Q: What surface does this minibinder cover on its target, a bacterial coenzyme Q-binding protein COQ10 START domain-containing protein?

Target: MHVETALEVAALPHTVYDAVAAVERWPSFLPHYRYVRQNADGSFAMAARRGWIPVRWAARVEGDPSLPALRFRHTAGWTRGMEVCWRFEPSCGGTQVTIVHDLDTRTQPLAGEWFARRVVGEFFVEAIARRTLHYVKELLEGRRRSTSP

Starting binder: EKIEVYFKDGKVIELDKVLDDPKFSIYLNPEKGLLVGLDPDGNIVEVPKQDPEVAKKLYKIFKEGEDDEDLLNLPLSGVEIPVEDVKYYRRIQ

Predicted structure:
Amino acid sequence: MHVETALEVAALPHTVYDAVAAVERWPSFLPHYRYVRQNADGSFAMAARRGWIPVRWAARVEGDPSLPALRFRHTAGWTRGMEVCWRFEPSCGGTQVTIVHDLDTRTQPLAGEWFARRVVGEFFVEAIARRTLHYVKELLEGRRRSTSP
Amino acid sequence: EKIEVYFKDGKVIELDKVLDDPKFSIYLNPEKGLLVGLDPDGNIVEVPKQDPEVAKKLYKIFKEGEDDEDLLNLPLSGVEIPVEDVKYYRRIQ
């Protein structure tokens, strides 16, 4: 399974990276996230919602502020073994933010590639990622200005 | 909404719609552990079979929104029933 979700954000690449790198803060600006908590082993317990359907997973998180890039590896849940990469590339309008999800379905207990692609990939993964990028864009393009009345 | 699936071996299985999306729909019979995936044109594209206990949990998750802590450990292993084993299906209420 390979899913790419992308959106342009009117902010510099490091600005976007800095906004999302502290994953424990995600529920404060991503309404579809219920919680992100660090586990004792350093991984994060993460929970979101697709419509009214709750989902949970655990992930290890690694940021590289020099690129910048932000990476996840899912360590528990339906998507265990999934690799996630956020890329932050300069663009004319600011930053093209791309989230890449990769999961080898041959190593996961899914009935078939169609089910993995449509249900896991499109119904859950892509929908959650698209909402995440939408709210990151809203956060950074709607940031309060000092000239506000 | 439900479908009745008629198999070439004479079996008839009724399934409830549990997921609906512009690109696909999923029907599920939790007691039989059977799933059917339809494309937007109404063609059967996949017929997964799961352990009935797994299928019952999937039904509660998709249809009822159950937030079960065991979800993280749900073994979504199953077998593909060949689509050609289906003779036809019909939509029912």

A: It covers a largely hydrophobic patch formed by the target's Trp78, Trp114, Phe115, Val119, Phe123 and Phe124, bordered by arginines. All structures and binding effects here are computed, not measured.

Q: What does editing the binder's glutamine 93 to asparagine do?

A: Predicted binding is about the same, so the starting binder remains the working design. Neither amide makes a lasting target contact from this terminal loop position.

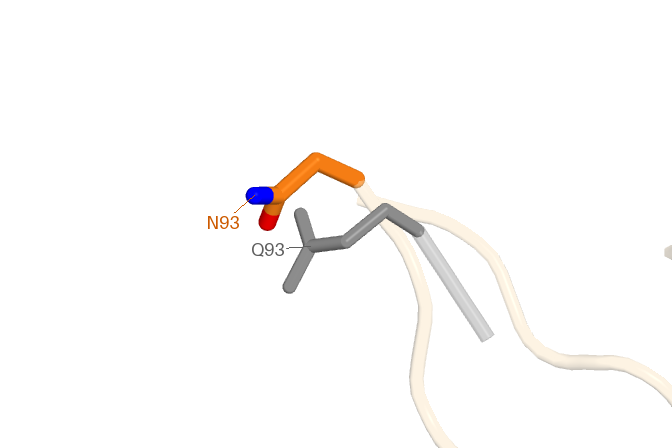
Glutamine 93 to asparagine, with the old side chain gray and the new orange; target residues, blue in other close-ups, are too distant to appear. Dashes in these pictures mark polar contacts in a single prediction; the text goes by what most predictions agree on, which may be fewer bonds.

Q: And aspartate 21 to tyrosine, in strand 2?

A: This variant outperforms in silico and becomes the working design. Aspartate only rests against the target's Phe123; tyrosine keeps that contact and hydrogen-bonds to target Glu122 and the backbone of Arg118, plausibly through its longer reach. The binder shifts, and its Lys23 gains a salt bridge to target Glu126.

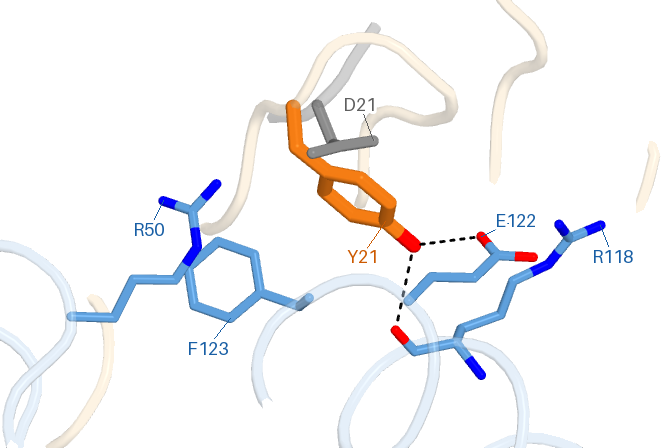
Aspartate 21 to tyrosine, with target Arg118, Glu122 and Phe123.

Q: What about leucine 19 to glutamate with leucine 72 to lysine?

A: The pair is predicted to bind far worse and is dropped. In strand 2, Leu19 lies against target Phe123, while loop residue Leu72 meets target Arg56 and Gly77. The variant cannot be placed reliably. Charge may suit either site poorly, but the effects cannot be separated.

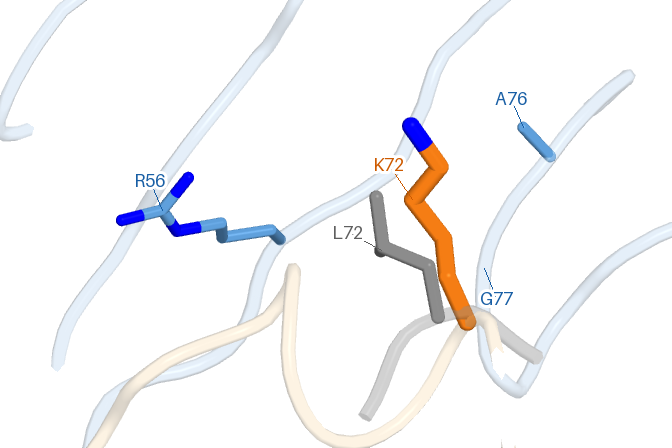
Leucine 72 to lysine, overlaid on the earlier pose, with target Arg56, Ala76 and Gly77.

Q: Suppose leucine 72 to lysine comes with glutamate 80 to isoleucine?

A: That underperforms badly in silico and is not kept. No dependable binding arrangement emerges. Loop residue Glu80 only grazes target Trp114 beforehand, so lysine near the target's positive Arg56 is a reasonable suspect, though it is never tested alone.

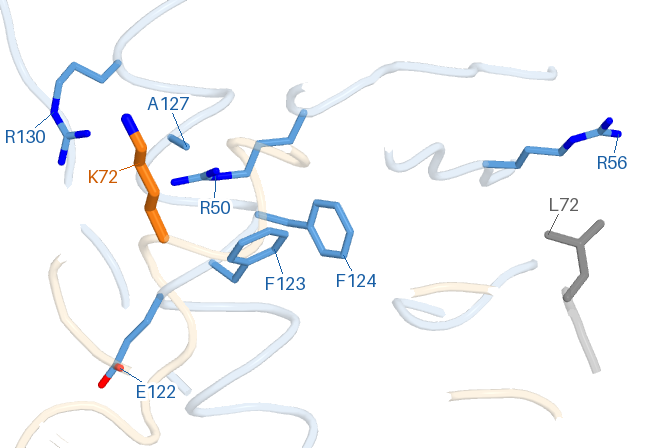
Leucine 72 to lysine, overlaid on the earlier pose, with target residues including Arg50, Arg56 and Phe123.

Q: How about glutamate 46 to arginine, isoleucine 61 to leucine and phenylalanine 62 to alanine?

A: The set is computed to be strongly unfavorable and is discarded. In strand 5, Glu46 forms salt bridges with target Arg117 and Arg118. In the binder's helix, Ile61 meets target Trp78, and Phe62 meets target Ile53 and Val119. Charge reversal and a lost ring could both hurt, but the variant's position is too uncertain to tell.

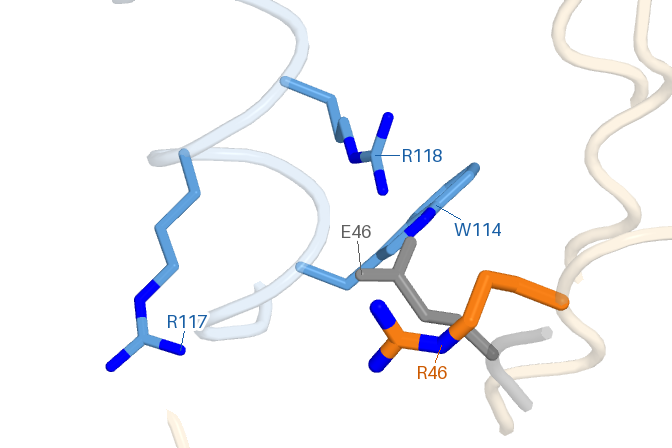
Glutamate 46 to arginine, with target Trp114, Arg117 and Arg118.

Q: What does tyrosine 21 to glutamine do?

A: It is predicted to bind more weakly, so tyrosine stays. Glutamine still touches target Phe123, but hydrogen-bonds to Arg50 in place of Arg118 and Glu122, and the binder moves. An aromatic ring may be the better partner for that phenylalanine.

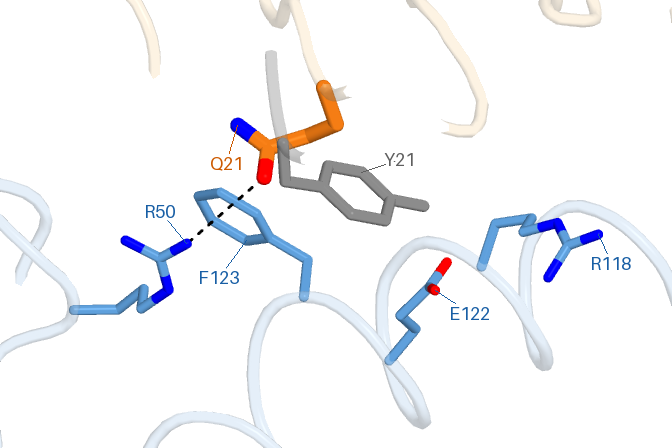
Tyrosine 21 to glutamine, with target Arg50, Arg118, Glu122 and Phe123.

Q: And leucine 58 to methionine, in the helix?

A: The variant underperforms in silico, and leucine is retained. Leucine sits against target Phe115, whereas the more flexible methionine only brushes Trp78. The binder's Tyr21 also loses its hydrogen bonds, so the cost may be indirect.

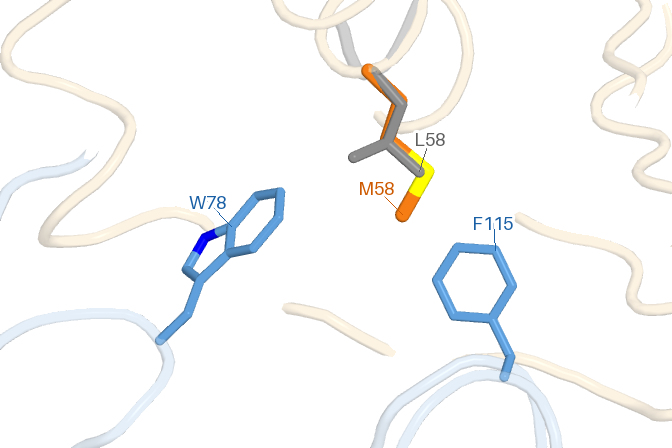
Leucine 58 to methionine, with target Trp78 and Phe115.

Q: What about glutamate 80 to glutamine?

A: Computed binding is essentially unchanged, and the edit is left out. A faint contact with target Trp114 disappears, and the charge seems to matter little in this design.

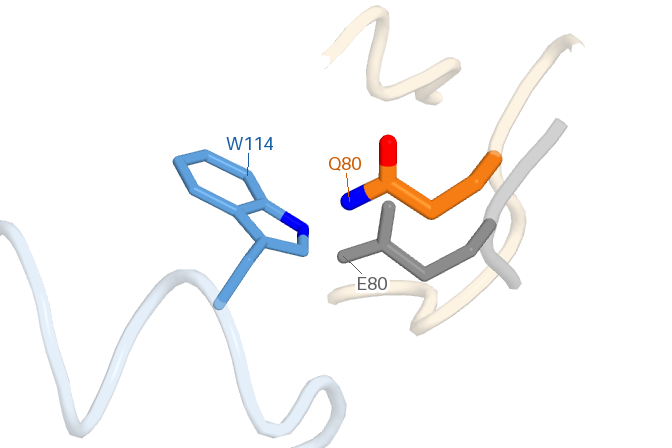
Glutamate 80 to glutamine, with target Trp114.

Q: How does lysine 23 to tyrosine fare?

A: It is predicted to bind far more weakly, so lysine remains. This loop lysine lies against target Glu122 and pairs with Glu126. Neutral tyrosine cannot form that salt bridge, which may explain why the variant has no reliable placement.

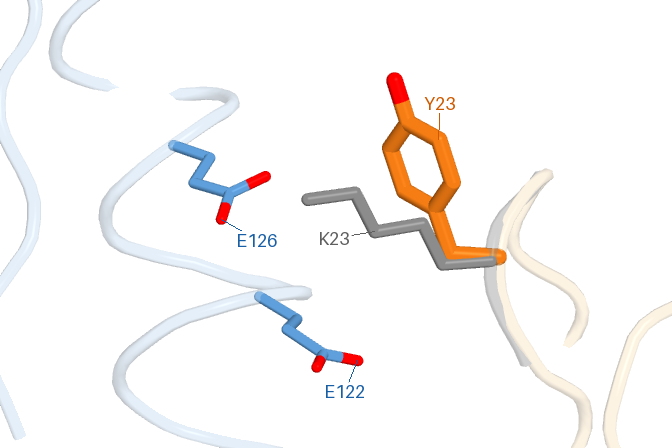
Lysine 23 to tyrosine, overlaid on the earlier pose, with target Glu122 and Glu126.

Q: And leucine 76 to phenylalanine, in a loop?

A: The two come out about level in silico, and leucine stays. Both contact target Trp78. The binder shifts and its Tyr21 loses its hydrogen bonds, but its Phe24 gains target Trp114 and Val119, perhaps in compensation.

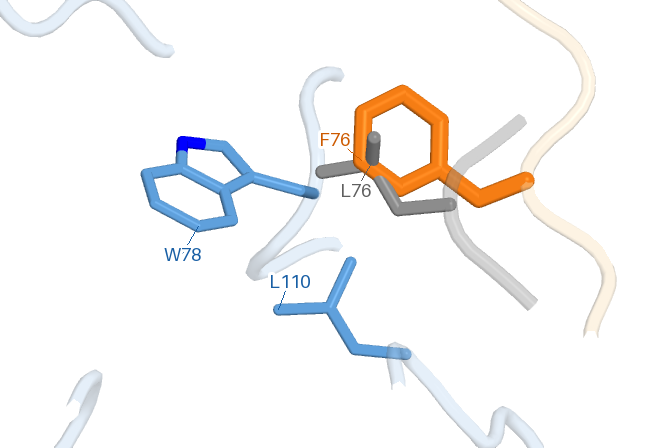
Leucine 76 to phenylalanine, with the old binder overlaid on the new pose beside target Trp78 and Leu110.

Q: What of valine 45 to alanine, isoleucine 61 to methionine and leucine 72 to glycine?

A: This variant is predicted to bind more tightly, and all three edits carry forward. In strand 5, Ala45 settles against target Trp114, where valine only grazes Arg118. Met61 keeps target Trp78 and adds Ile53, while Gly72 gives up target Arg56. The binder shifts, trading its Tyr21 hydrogen bonds for Phe24 packing against target Trp114, Val119 and Phe123. A closer hydrophobic fit may be responsible, but no single edit can be credited.

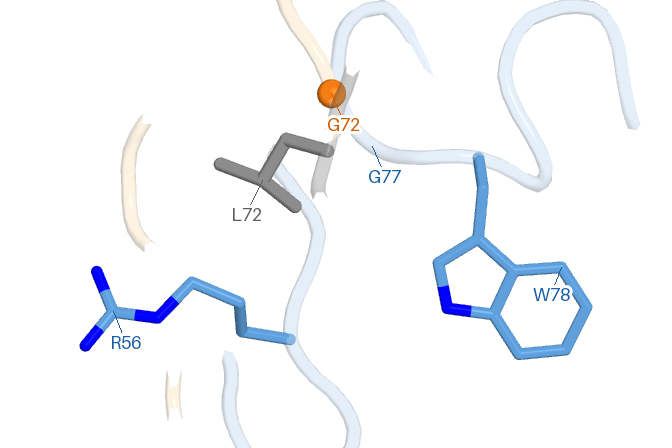
Leucine 72 to glycine, with target Arg56, Gly77 and Trp78.

Q: How about leucine 38 to asparagine, in strand 4?

A: The edit is computed to be unfavorable and is dropped. Either residue only skims target Trp114, so direct contacts do not explain it. Elsewhere, the binder's Gln50 loses a hydrogen bond to the backbone of target Leu110.

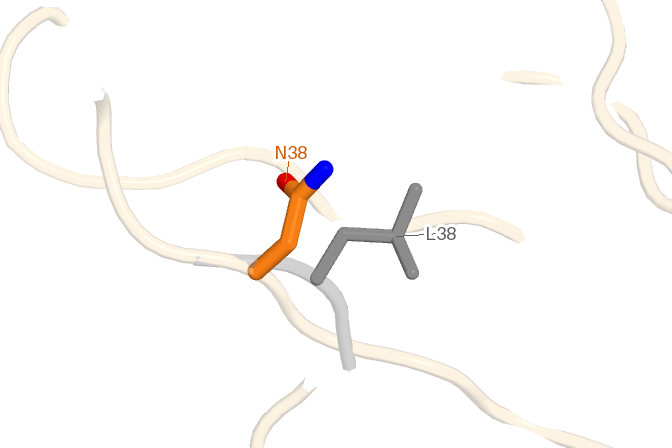
Leucine 38 to asparagine, with no target residue near enough to draw.

Q: And leucine 19 to tyrosine?

A: It underperforms by a wide margin in silico, so leucine is kept. Tyrosine retains target Phe123 and adds Ile53, yet the binder's Glu46, Gln50 and Glu80 lose hydrogen bonds to the target backbone. The bulkier ring may disturb how the binder sits.

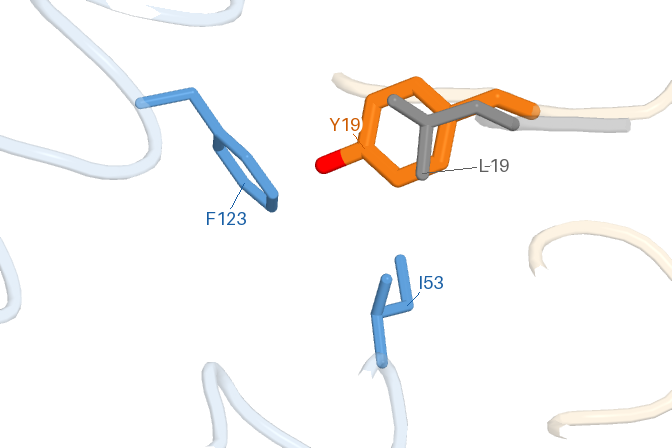
Leucine 19 to tyrosine, with target Ile53 and Phe123.

Q: What about two loop edits, asparagine 73 to aspartate and serine 77 to asparagine?

A: Together they are computed to be favorable, and both join the working design. Position 73 goes from no lasting contact to brushing target Arg80, a suitable partner for an acid, while position 77 grazes target Pro109 either way. The binder's Val54, Lys57 and Leu74 gain contact with target Trp78, which may contribute.

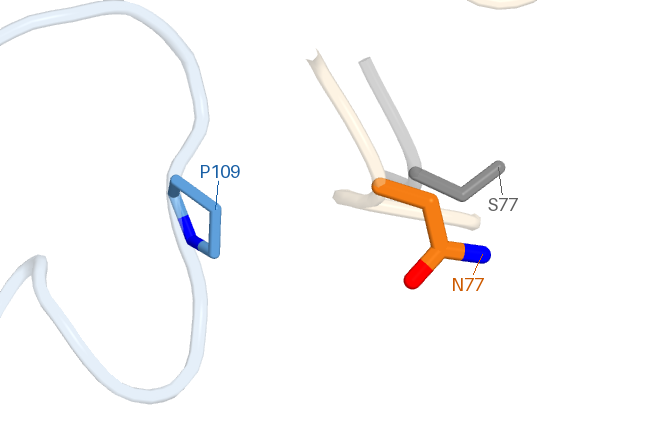
Serine 77 to asparagine, with target Pro109.

Q: How does proline 48 to glutamine fare, in strand 5?

A: The variant is predicted to bind better and becomes the working design. Proline presses on target Ala111 and Phe115, which glutamine touches only lightly. The benefit may come from a freer backbone, as the binder's Leu76 now packs against target Leu110 and Ala111 and makes a backbone hydrogen bond with the latter.

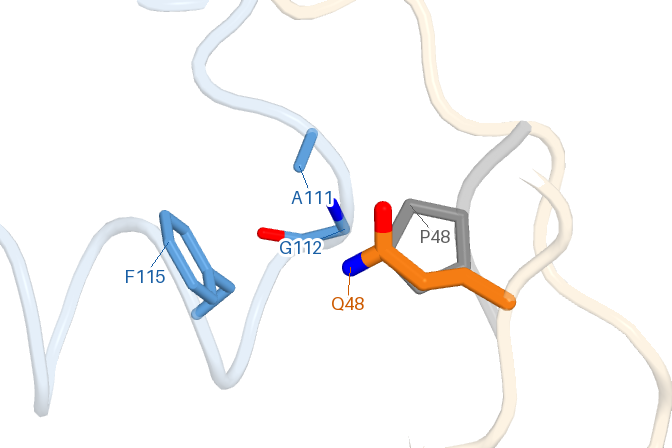
Proline 48 to glutamine, with target Ala111, Gly112 and Phe115.

Q: And glutamine 50 to phenylalanine with leucine 58 to methionine?

A: Predicted binding hardly changes, so neither is adopted. In strand 5, Phe50 meets target Ala111 more fully than glutamine does, and position 58 trades target Trp78 for Phe115. The binder's Glu46 loses a hydrogen bond to the backbone of target Glu113, so gains and losses may cancel.

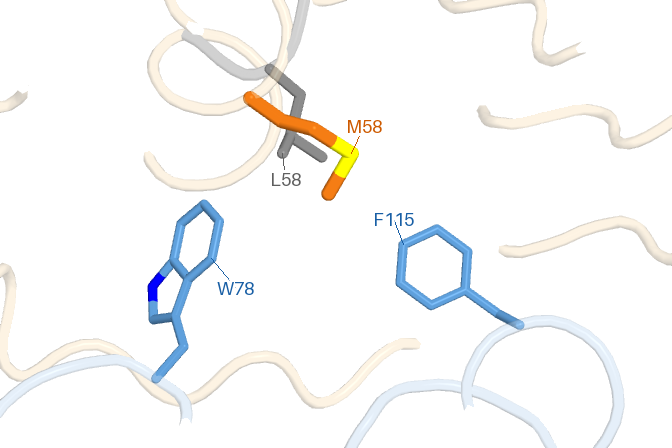
Leucine 58 to methionine, with target Trp78 and Phe115.

Q: Which design is best overall?

A: The one carrying Tyr21, Ala45, Gln48, Met61, Gly72, Asp73 and Asn77, which is predicted to bind far better than the start and has a confidently modelled interface.

Final binder: EKIEVYFKDGKVIELDKVLDYPKFSIYLNPEKGLLVGLDPDGNIAEVQKQDPEVAKKLYKMFKEGEDDEDLGDLPLNGVEIPVEDVKYYRRIQ

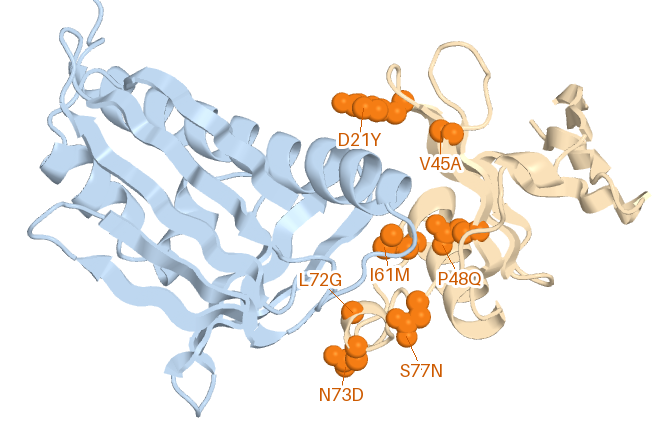
The final complex, with the target pale blue, the binder pale orange and side chains that differ from the start as orange spheres.

Q: What does this target want from a binder?

A: The predictions favor hydrophobic side chains over its aromatic patch. The binder's Leu19, Tyr21 and Phe24 cover target Phe123, and its Phe24 and small Ala45 meet target Trp114. Its Leu58, Met61, Leu71 and Leu76 surround target Trp78, while its Phe62 reaches target Ile53 and Phe124.

Among polar contacts, they favor the binder's acidic Glu46 bonding to the target backbone from Glu113 to Phe115, and its Asp67 pairing with target Arg34 and Arg56. They also prefer glutamine to proline at binder position 48. In the designs where each is tried, they advise against tyrosine at 19 or 23, glutamine at 21 and asparagine at 38, and show no gain from methionine at 58. Glutamate at 19, arginine at 46, alanine at 62 and lysine at 72 deserve caution, though each appears only alongside other edits.